Substitutions in a minibinder against a Microbacterium universal stress protein

The target was a universal stress protein from Microbacterium.

Target sequence: MSERDKNAQPLYRRIIVGVDGSASATAALVHACRLADAFDAQLTVVTVWSVPIGYDGLVTGIDLERDARLAVDEIITAQTSTGDRERISIVTRAGAPAHELIAQSRSADLLVVGSRGRGGFAGLVMGSVSAQCAAHAACPVLVHHGSDVDGDTVPR

Starting binder: QKEKYILFHFPEEKFDDPKIIEGSILLLEYFKKNYGAISPETEELLKKLKSRRKTIKENEENR

The predicted pose of the binder on its target:
Amino acid sequence: MSERDKNAQPLYRRIIVGVDGSASATAALVHACRLADAFDAQLTVVTVWSVPIGYDGLVTGIDLERDARLAVDEIITAQTSTGDRERISIVTRAGAPAHELIAQSRSADLLVVGSRGRGGFAGLVMGSVSAQCAAHAACPVLVHHGSDVDGDTVPR
Amino acid sequence: QKEKYILFHFPEEKFDDPKIIEGSILLLEYFKKNYGAISPETEELLKKLKSRRKTIKENEENR
Repeated sequence: MSERDKNAQPLYRRIIVGVDGSASATAALVHACRLADAFDAQLTVVTVWSVPIGYDGLVTGIDLERDARLAVDEIITAQTSTGDRERISIVTRAGAPAHELIAQSRSADLLVVGSRGRGGFAGLVMGSVSAQCAAHAACPVLVHHGSDVDGDTVPR
Repeated sequence: QKEKYILFHFPEEKFDDPKIIEGSILLLEYFKKNYGAISPETEELLKKLKSRRKTIKENEENR
């Protein structure tokens, strides 16, 4: 019985992708799914929703978290096969997107984000969320730029 | 790379983590193979990561 600091290392085990409903984030998700498959990694899709001013996120329509999850689930369903769903988990959190993604990066091997998000418009090089993640994440960050990376244009 | 590209940021505190180094090397090689080229800055990073991997392996072999 020897204890060793020598580790058997699987490569990337956990990839995280941030999704906010933008086309850029959807393209990043599609790419992250392909990477997870290629590296045999688990994929965690992180979506962050805002709490309305004056509430703590609990109202009769307390489906803010559920709505965020459903939106992501629709994207995943449209962009991945049923078999790939078992390696994908969805995390919904309240708060600021960059802050949450940076926090999640501490337990990830790779963070994938789109070059533009809800805070960016067409013509901008990089949105504030991706810039903050690139500057502050605790794991490597892949910023994906490409609005034509949907299921119809992916090489076979 | 005109219609799409990637930017890859590697946090400096991970330069001593062999799992992250190896994964990043493989990821960047995957992009070179599938996208044909990566930027000179990314190529320089890839070279730095490979050098670091070699140094870490040599230190483990000297134990």

All structures here were computer models, and the effects on binding were predicted from their interfaces rather than measured.

The first step was F8L/H9A, in the binder's first strand. Phe8 had packed on target Pro140 and Leu142, while His9 had hydrogen-bonded to the backbones of target Ala134 and Val141. With these substitutions, predicted binding ended up far worse. The model could no longer place the binder reliably, so there were no contacts to explain the loss or to pin it on either change.

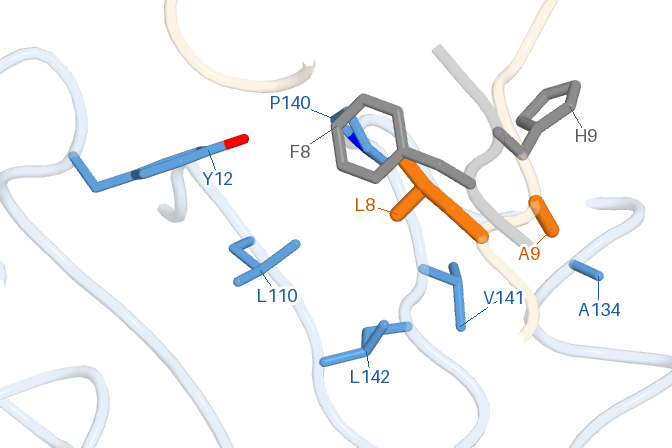
F8L/H9A near target Ala134, Pro140, Val141 and Leu142, with old side chains gray, new ones orange and target residues blue. Each close-up shows one of several predicted models, with close polar atoms joined by dashes; only those that persist from model to model count as bonds in the text.

Step 2 tried E3L/L7Y/E22T on the starting design, still the reference. Glu3, in a loop, had grazed target His145 and Gly146, Leu7 had paired backbone to backbone with target Val143, and Glu22, in the first helix, had lain against target Leu11. The predicted verdict was no real change. Leu3 had no lasting contact, Thr22 still met Leu11, and Tyr7 kept the pairing while adding packing on Val143. Strand pairing uses main-chain atoms, which probably let it survive the swap.

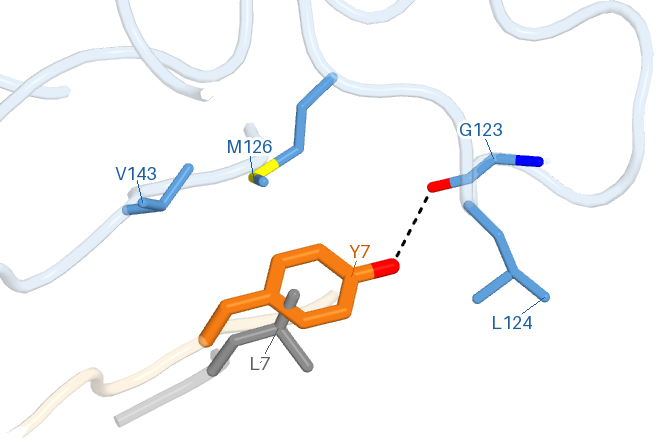
L7Y with target Gly123, Leu124, Met126 and Val143.

Step 3 was Y5S/F8Y/H9S. Tyr5 had both paired with and packed on target His145, and Phe8 and His9 had held the stretch described above. The computed call was worse. Tyr8 and Ser9 kept their predecessors' contacts, but Ser5 retained only the backbone bond. Binder Ile20 also left target Asp109, and binder Ser24 lost a hydrogen bond to target Tyr12. Losing the ring against His145 may have contributed.

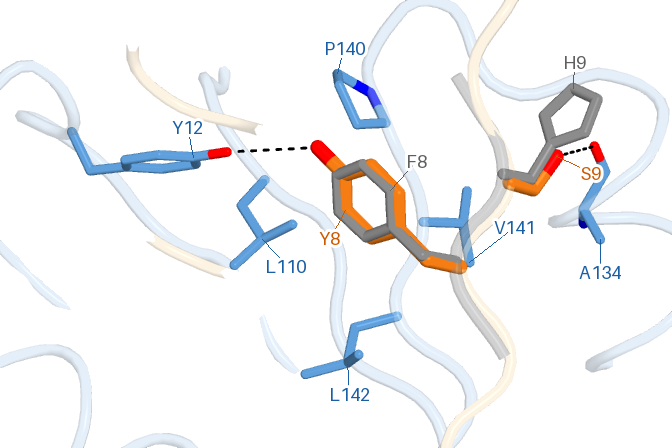
F8Y and H9S with target Ala134, Pro140, Val141 and Leu142.

Step 4, Y5F/F8T, again replaced the rings lying on target His145 and on target Pro140 and Leu142. Once it was engineered in, the target was predicted to find the binder a looser partner. The strand slipped by one residue, so binder Lys4, Ile6 and Thr8 now paired with target His145, Val143 and Val141, respectively. Phe5 moved onto target His31, Leu142 and His144. The original register appeared to suit this edge better.

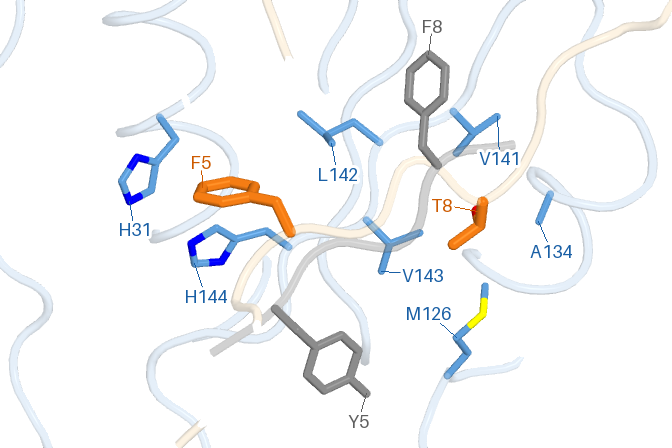
Y5F/F8T with target His31 and the strand from Val141 to His144.

Step 5 was E13H/I20N. Glu13, in a loop, had no regular target partner, while Ile20, in the first helix, had rested on target Asp109 and Pro140. On this prediction, the pair made binding much weaker. No dependable pose emerged. A polar amide would cover a proline ring poorly compared with isoleucine, but that explanation remained a guess.

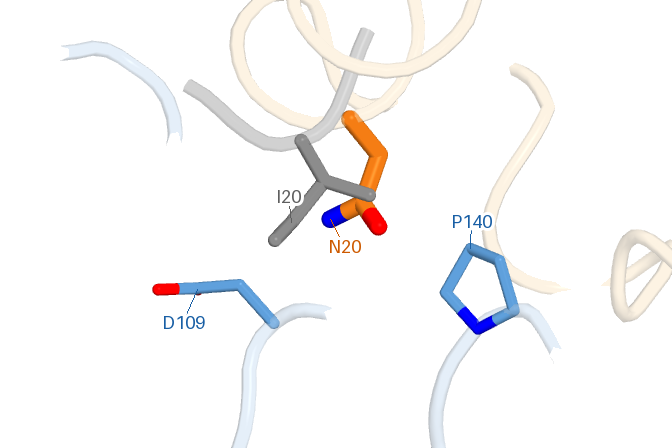
I20N with target Asp109 and Pro140.

Step 6 made L26A/F31E in the first helix. Leu26 had packed on target Leu11 and Phe39, and Phe31 on target His31, Leu35 and Leu142. The binder ended up with better predicted binding, and this design became the reference. Glu31 hydrogen-bonded to target His31, Ala26 only brushed its old partners, and binder Tyr30 gained packing on target Ala38 and Phe39. A carboxylate suits a histidine that can donate a hydrogen bond, and the smaller alanine may have let Tyr30 settle in. Neither substitution was tested alone.

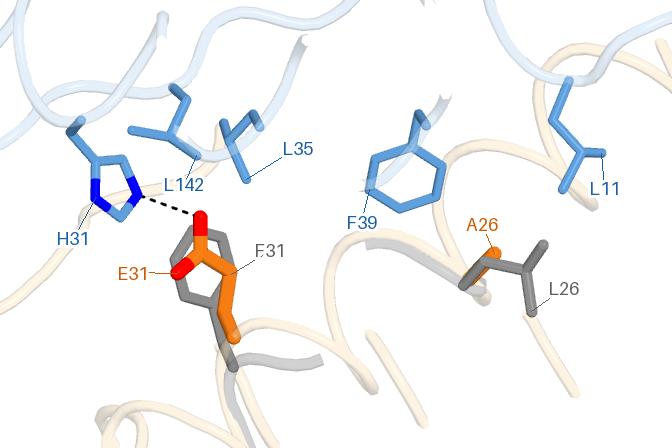
L26A/F31E with target Leu11, His31, Leu35, Phe39 and Leu142.

Step 7 introduced E3K/L7I/E31R. In the new reference, Glu3 had a backbone hydrogen bond with target Ser147, Leu7 paired with target Val143, and Glu31 bonded to target His31. The predicted verdict was impaired binding. Ile7 kept the pairing, but Lys3 only skimmed the target, Arg31 touched His31 without a hydrogen bond, and binder Leu27 left target Phe39. Trading an acceptor for a positively charged donor beside the histidine was a plausible cause.

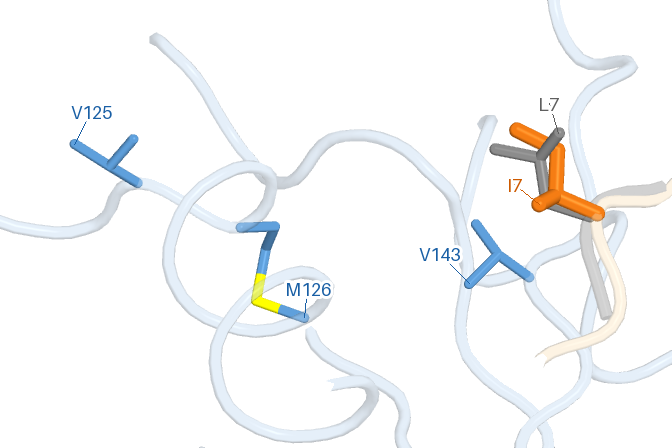
L7I with target Val125, Met126 and Val143.

Step 8 was Q1H/E22K/S24I. Gln1 had lightly touched target Asp148, Glu22 had packed on target Leu11, and Ser24 had made glancing contact with target Tyr12 and Pro140. The call from the model was worse. His1 found no stable partner and Lys22 stayed on Leu11. Ile24 gained a backbone hydrogen bond with Tyr12 and packed on Pro140, while binder Ile20 came off that proline. The bulkier residue may have displaced a useful contact.

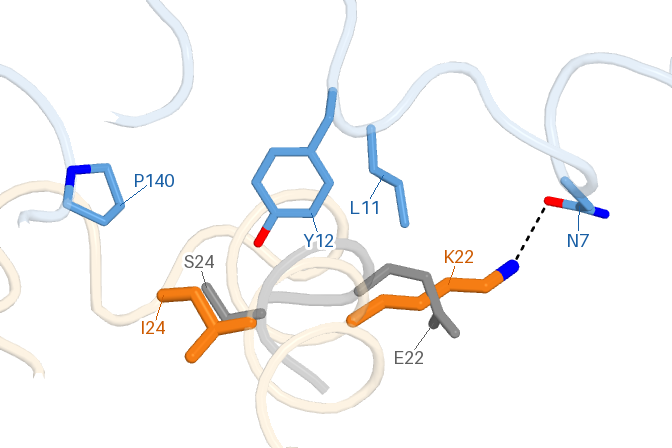
E22K and S24I with target Asn7, Leu11, Tyr12 and Pro140.

Step 9 was I6V/P11S. Ile6 had packed on target Leu142 and His144, and Pro11, in the loop after the strand, on target Cys139 and Pro140. The target was expected to hold this variant more loosely. Val6 kept both contacts, whereas Ser11 disengaged and binder Ile20 again lost Pro140. New contacts from binder Lys14 and Phe15 to target Ala137 and Ala138 did not compensate. Proline probably supplied both a nonpolar surface and a stiff loop.

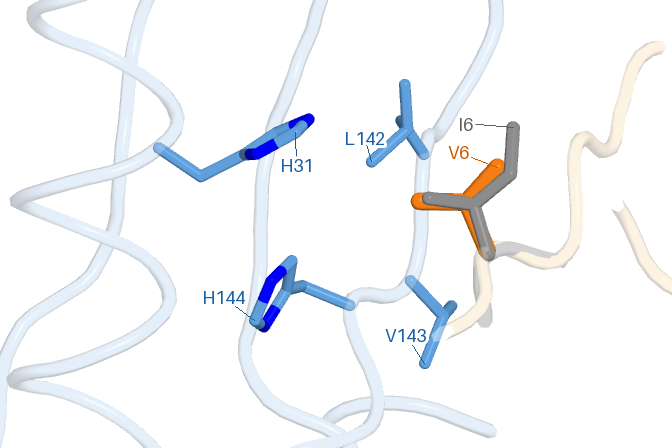
I6V with target His31, Leu142, Val143 and His144.

Step 10 was L27Y/E31N. Leu27 had sat among target Tyr12, Leu35, Phe39, Leu110 and Leu142, with Glu31 bonded to target His31. By this prediction, binding became far weaker. Tyr27 took over the hydrogen bond to His31 but lost Tyr12 and Leu110, Asn31 hardly reached the target, and binder Gly23 lost its backbone bond to Tyr12. Tyrosine likely fitted the hydrophobic hollow poorly, and asparagine lacked glutamate's reach and charge.

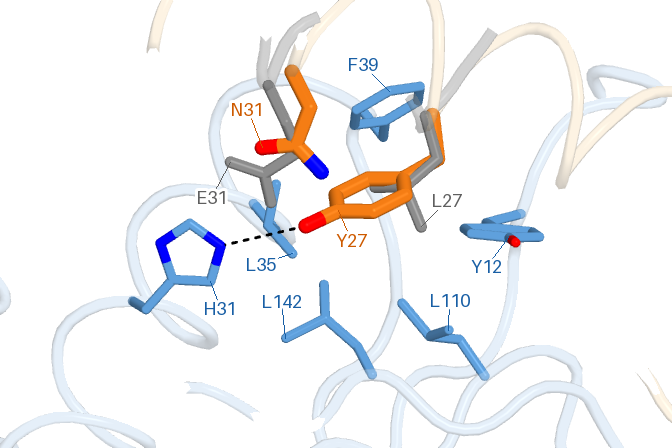
L27Y/E31N with target Tyr12, His31, Leu35, Phe39, Leu110 and Leu142.

Step 11 combined L7A/P11L/E31L, replacing the residues that paired with target Val143, packed on target Cys139 and Pro140, and bonded to target His31. The binder came out far worse in predicted binding. Ala7 preserved the pairing, but Leu11 of the binder moved to target Ala135, and Leu31 packed on target Leu142 with no bond to the histidine. Extra hydrophobic bulk apparently could not replace those specific contacts.

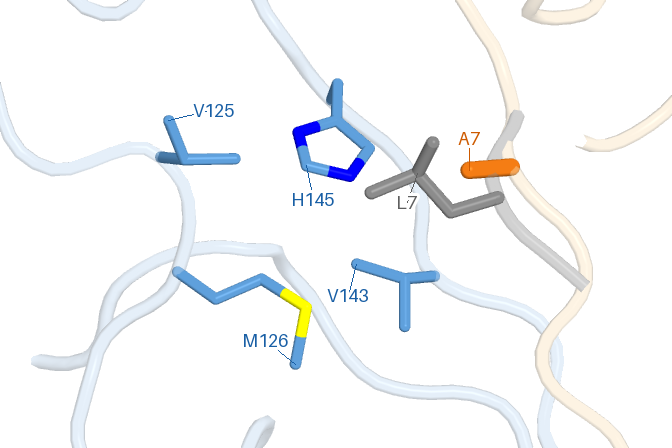
L7A with target Val125, Met126, Val143 and His145.

Step 12 introduced L7T/F8L/G23A. Leu7 had paired with target Val143, Phe8 had covered target Pro140 and Leu142, and Gly23 had made a backbone hydrogen bond with target Tyr12. The computed verdict was improvement, and this became the reference. Thr7 kept the pairing and added a hydrogen bond to target His145, as did binder Tyr5. Leu8 held both of phenylalanine's contacts, and Ala23 added packing on target Leu11 and Tyr12. Threonine favors strands and alanine favors helices, so each may have steadied its segment while adding a contact, though their shares could not be separated.

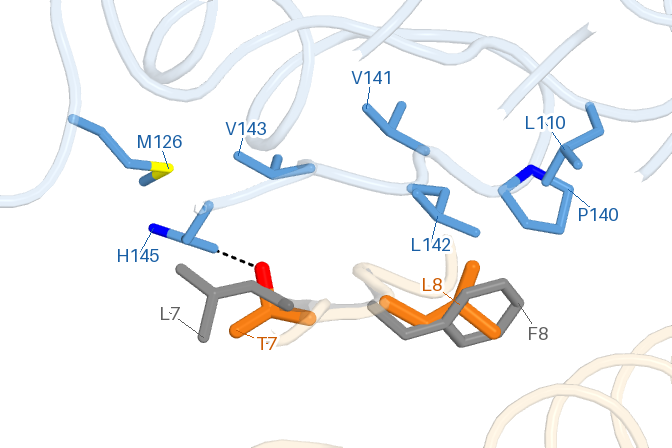
L7T and F8L with target Pro140, Leu142, Val143 and His145.

Step 13 was Y5N/H9F/E31K. Tyr5 had packed on and bonded to target His145, His9 had packed on target Ala134 and paired with Val141, and Glu31 had engaged target His31. The predicted call was far worse. The binder shifted, Asn5 kept only its backbone bond, and Lys31 lost the target. Phe9 gained target Met126 and Val143, but binder Leu8 and Ile20 both left target Pro140. Weakening the grip on both histidines at once could have let the pose drift.

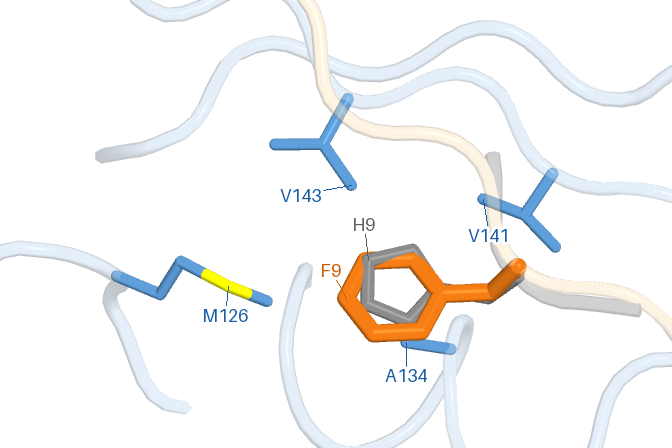
H9F with target Met126, Ala134, Val141 and Val143.

Step 14, K2N/K4P, altered the binder's N-terminal loop. Lys2 had no consistent contact, and Lys4 had just reached target His145 and Gly146. The target was predicted to find this an essentially unchanged partner. Asn2 brushed target Ser147, and Pro4 skimmed target His144 through Gly146, suggesting that these positions carried little of the interface.

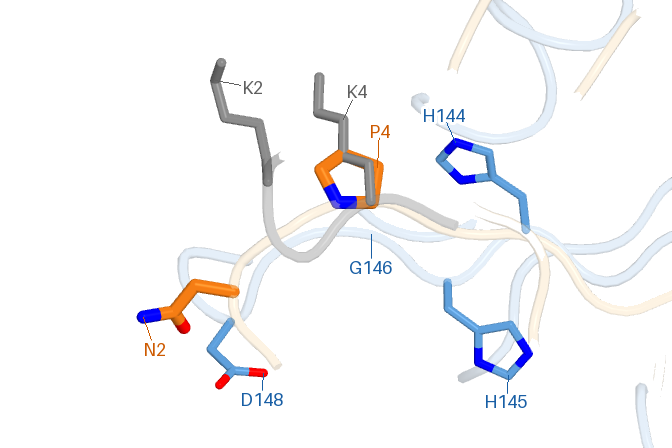
K2N/K4P with target His144, His145, Gly146 and Asp148.

Step 15 was K4P/I6V, changing the lysine that grazed target His145 and Gly146 and the isoleucine on target Leu142 and His144. On this prediction, binding was about the same. Pro4 packed on Gly146 and Val6 kept isoleucine's partners, although binder Leu27 lost Leu142. Valine's tolerance here pointed to P11S as the likelier problem in step 9.

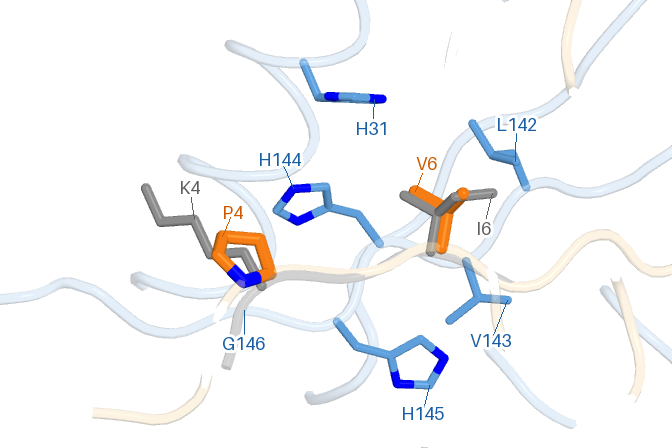
K4P/I6V with target Leu142, His144, His145 and Gly146.

Step 16 was H9A/I21V/Y35M. His9 had contacted target Ala134 and Val141, Ile21 had no persistent partner, and Tyr35, in the first helix, had packed on target His31. Predicted binding ended up much as before. Ala9 and Met35 preserved those contacts, and Val21 stayed uninvolved. This variant contained both substitutions from step 1, so their earlier effect seemed to depend on the surrounding sequence.

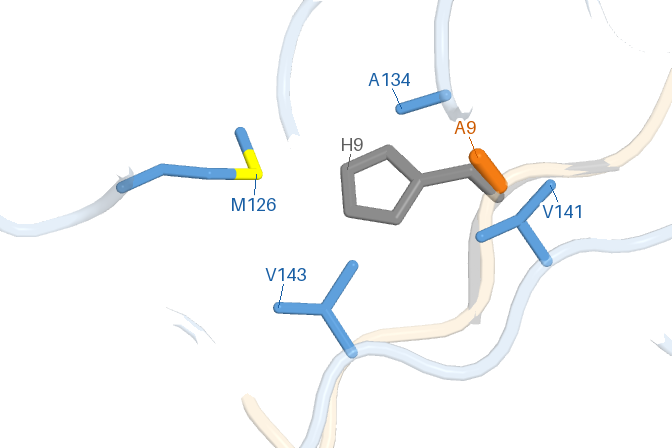
H9A with target Met126, Ala134, Val141 and Val143.

The best design was the one from step 12, carrying L7T/F8L/G23A/L26A/F31E. It was predicted to bind far better than the start, with a confidently modelled interface.

Final binder: QKEKYITLHFPEEKFDDPKIIEASIALLEYEKKNYGAISPETEELLKKLKSRRKTIKENEENR

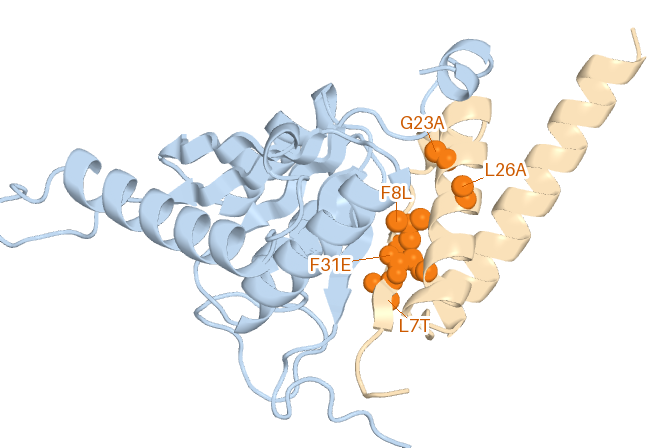
The whole final complex, with the target pale blue, the binder pale orange and side chains that differ from the start shown as orange spheres.

Overall, the predictions favored a binder strand with positions 5, 7 and 9 paired to target His145, Val143 and Val141. Tyr5 and Thr7 added hydrogen bonds to His145, and aliphatic residues at 6 and 8 covered Leu142. Binder Leu8, Phe10, Pro11 and Ile20 gathered around target Pro140. In the helix, the models favored alanine at 23 against target Leu11 and Tyr12, alanine at 26, leucine at 27 in the hydrophobic hollow, Tyr30 on target Leu35, Ala38 and Phe39, and glutamate at 31 facing target His31.

The predictions argued against shifting the strand register, uncovering target Pro140, putting tyrosine at 27, or replacing Tyr5, Pro11 or Glu31, although all of that evidence came from combined substitutions. The binder's N-terminal loop was more forgiving, as were modest changes at 6, 21 and 35.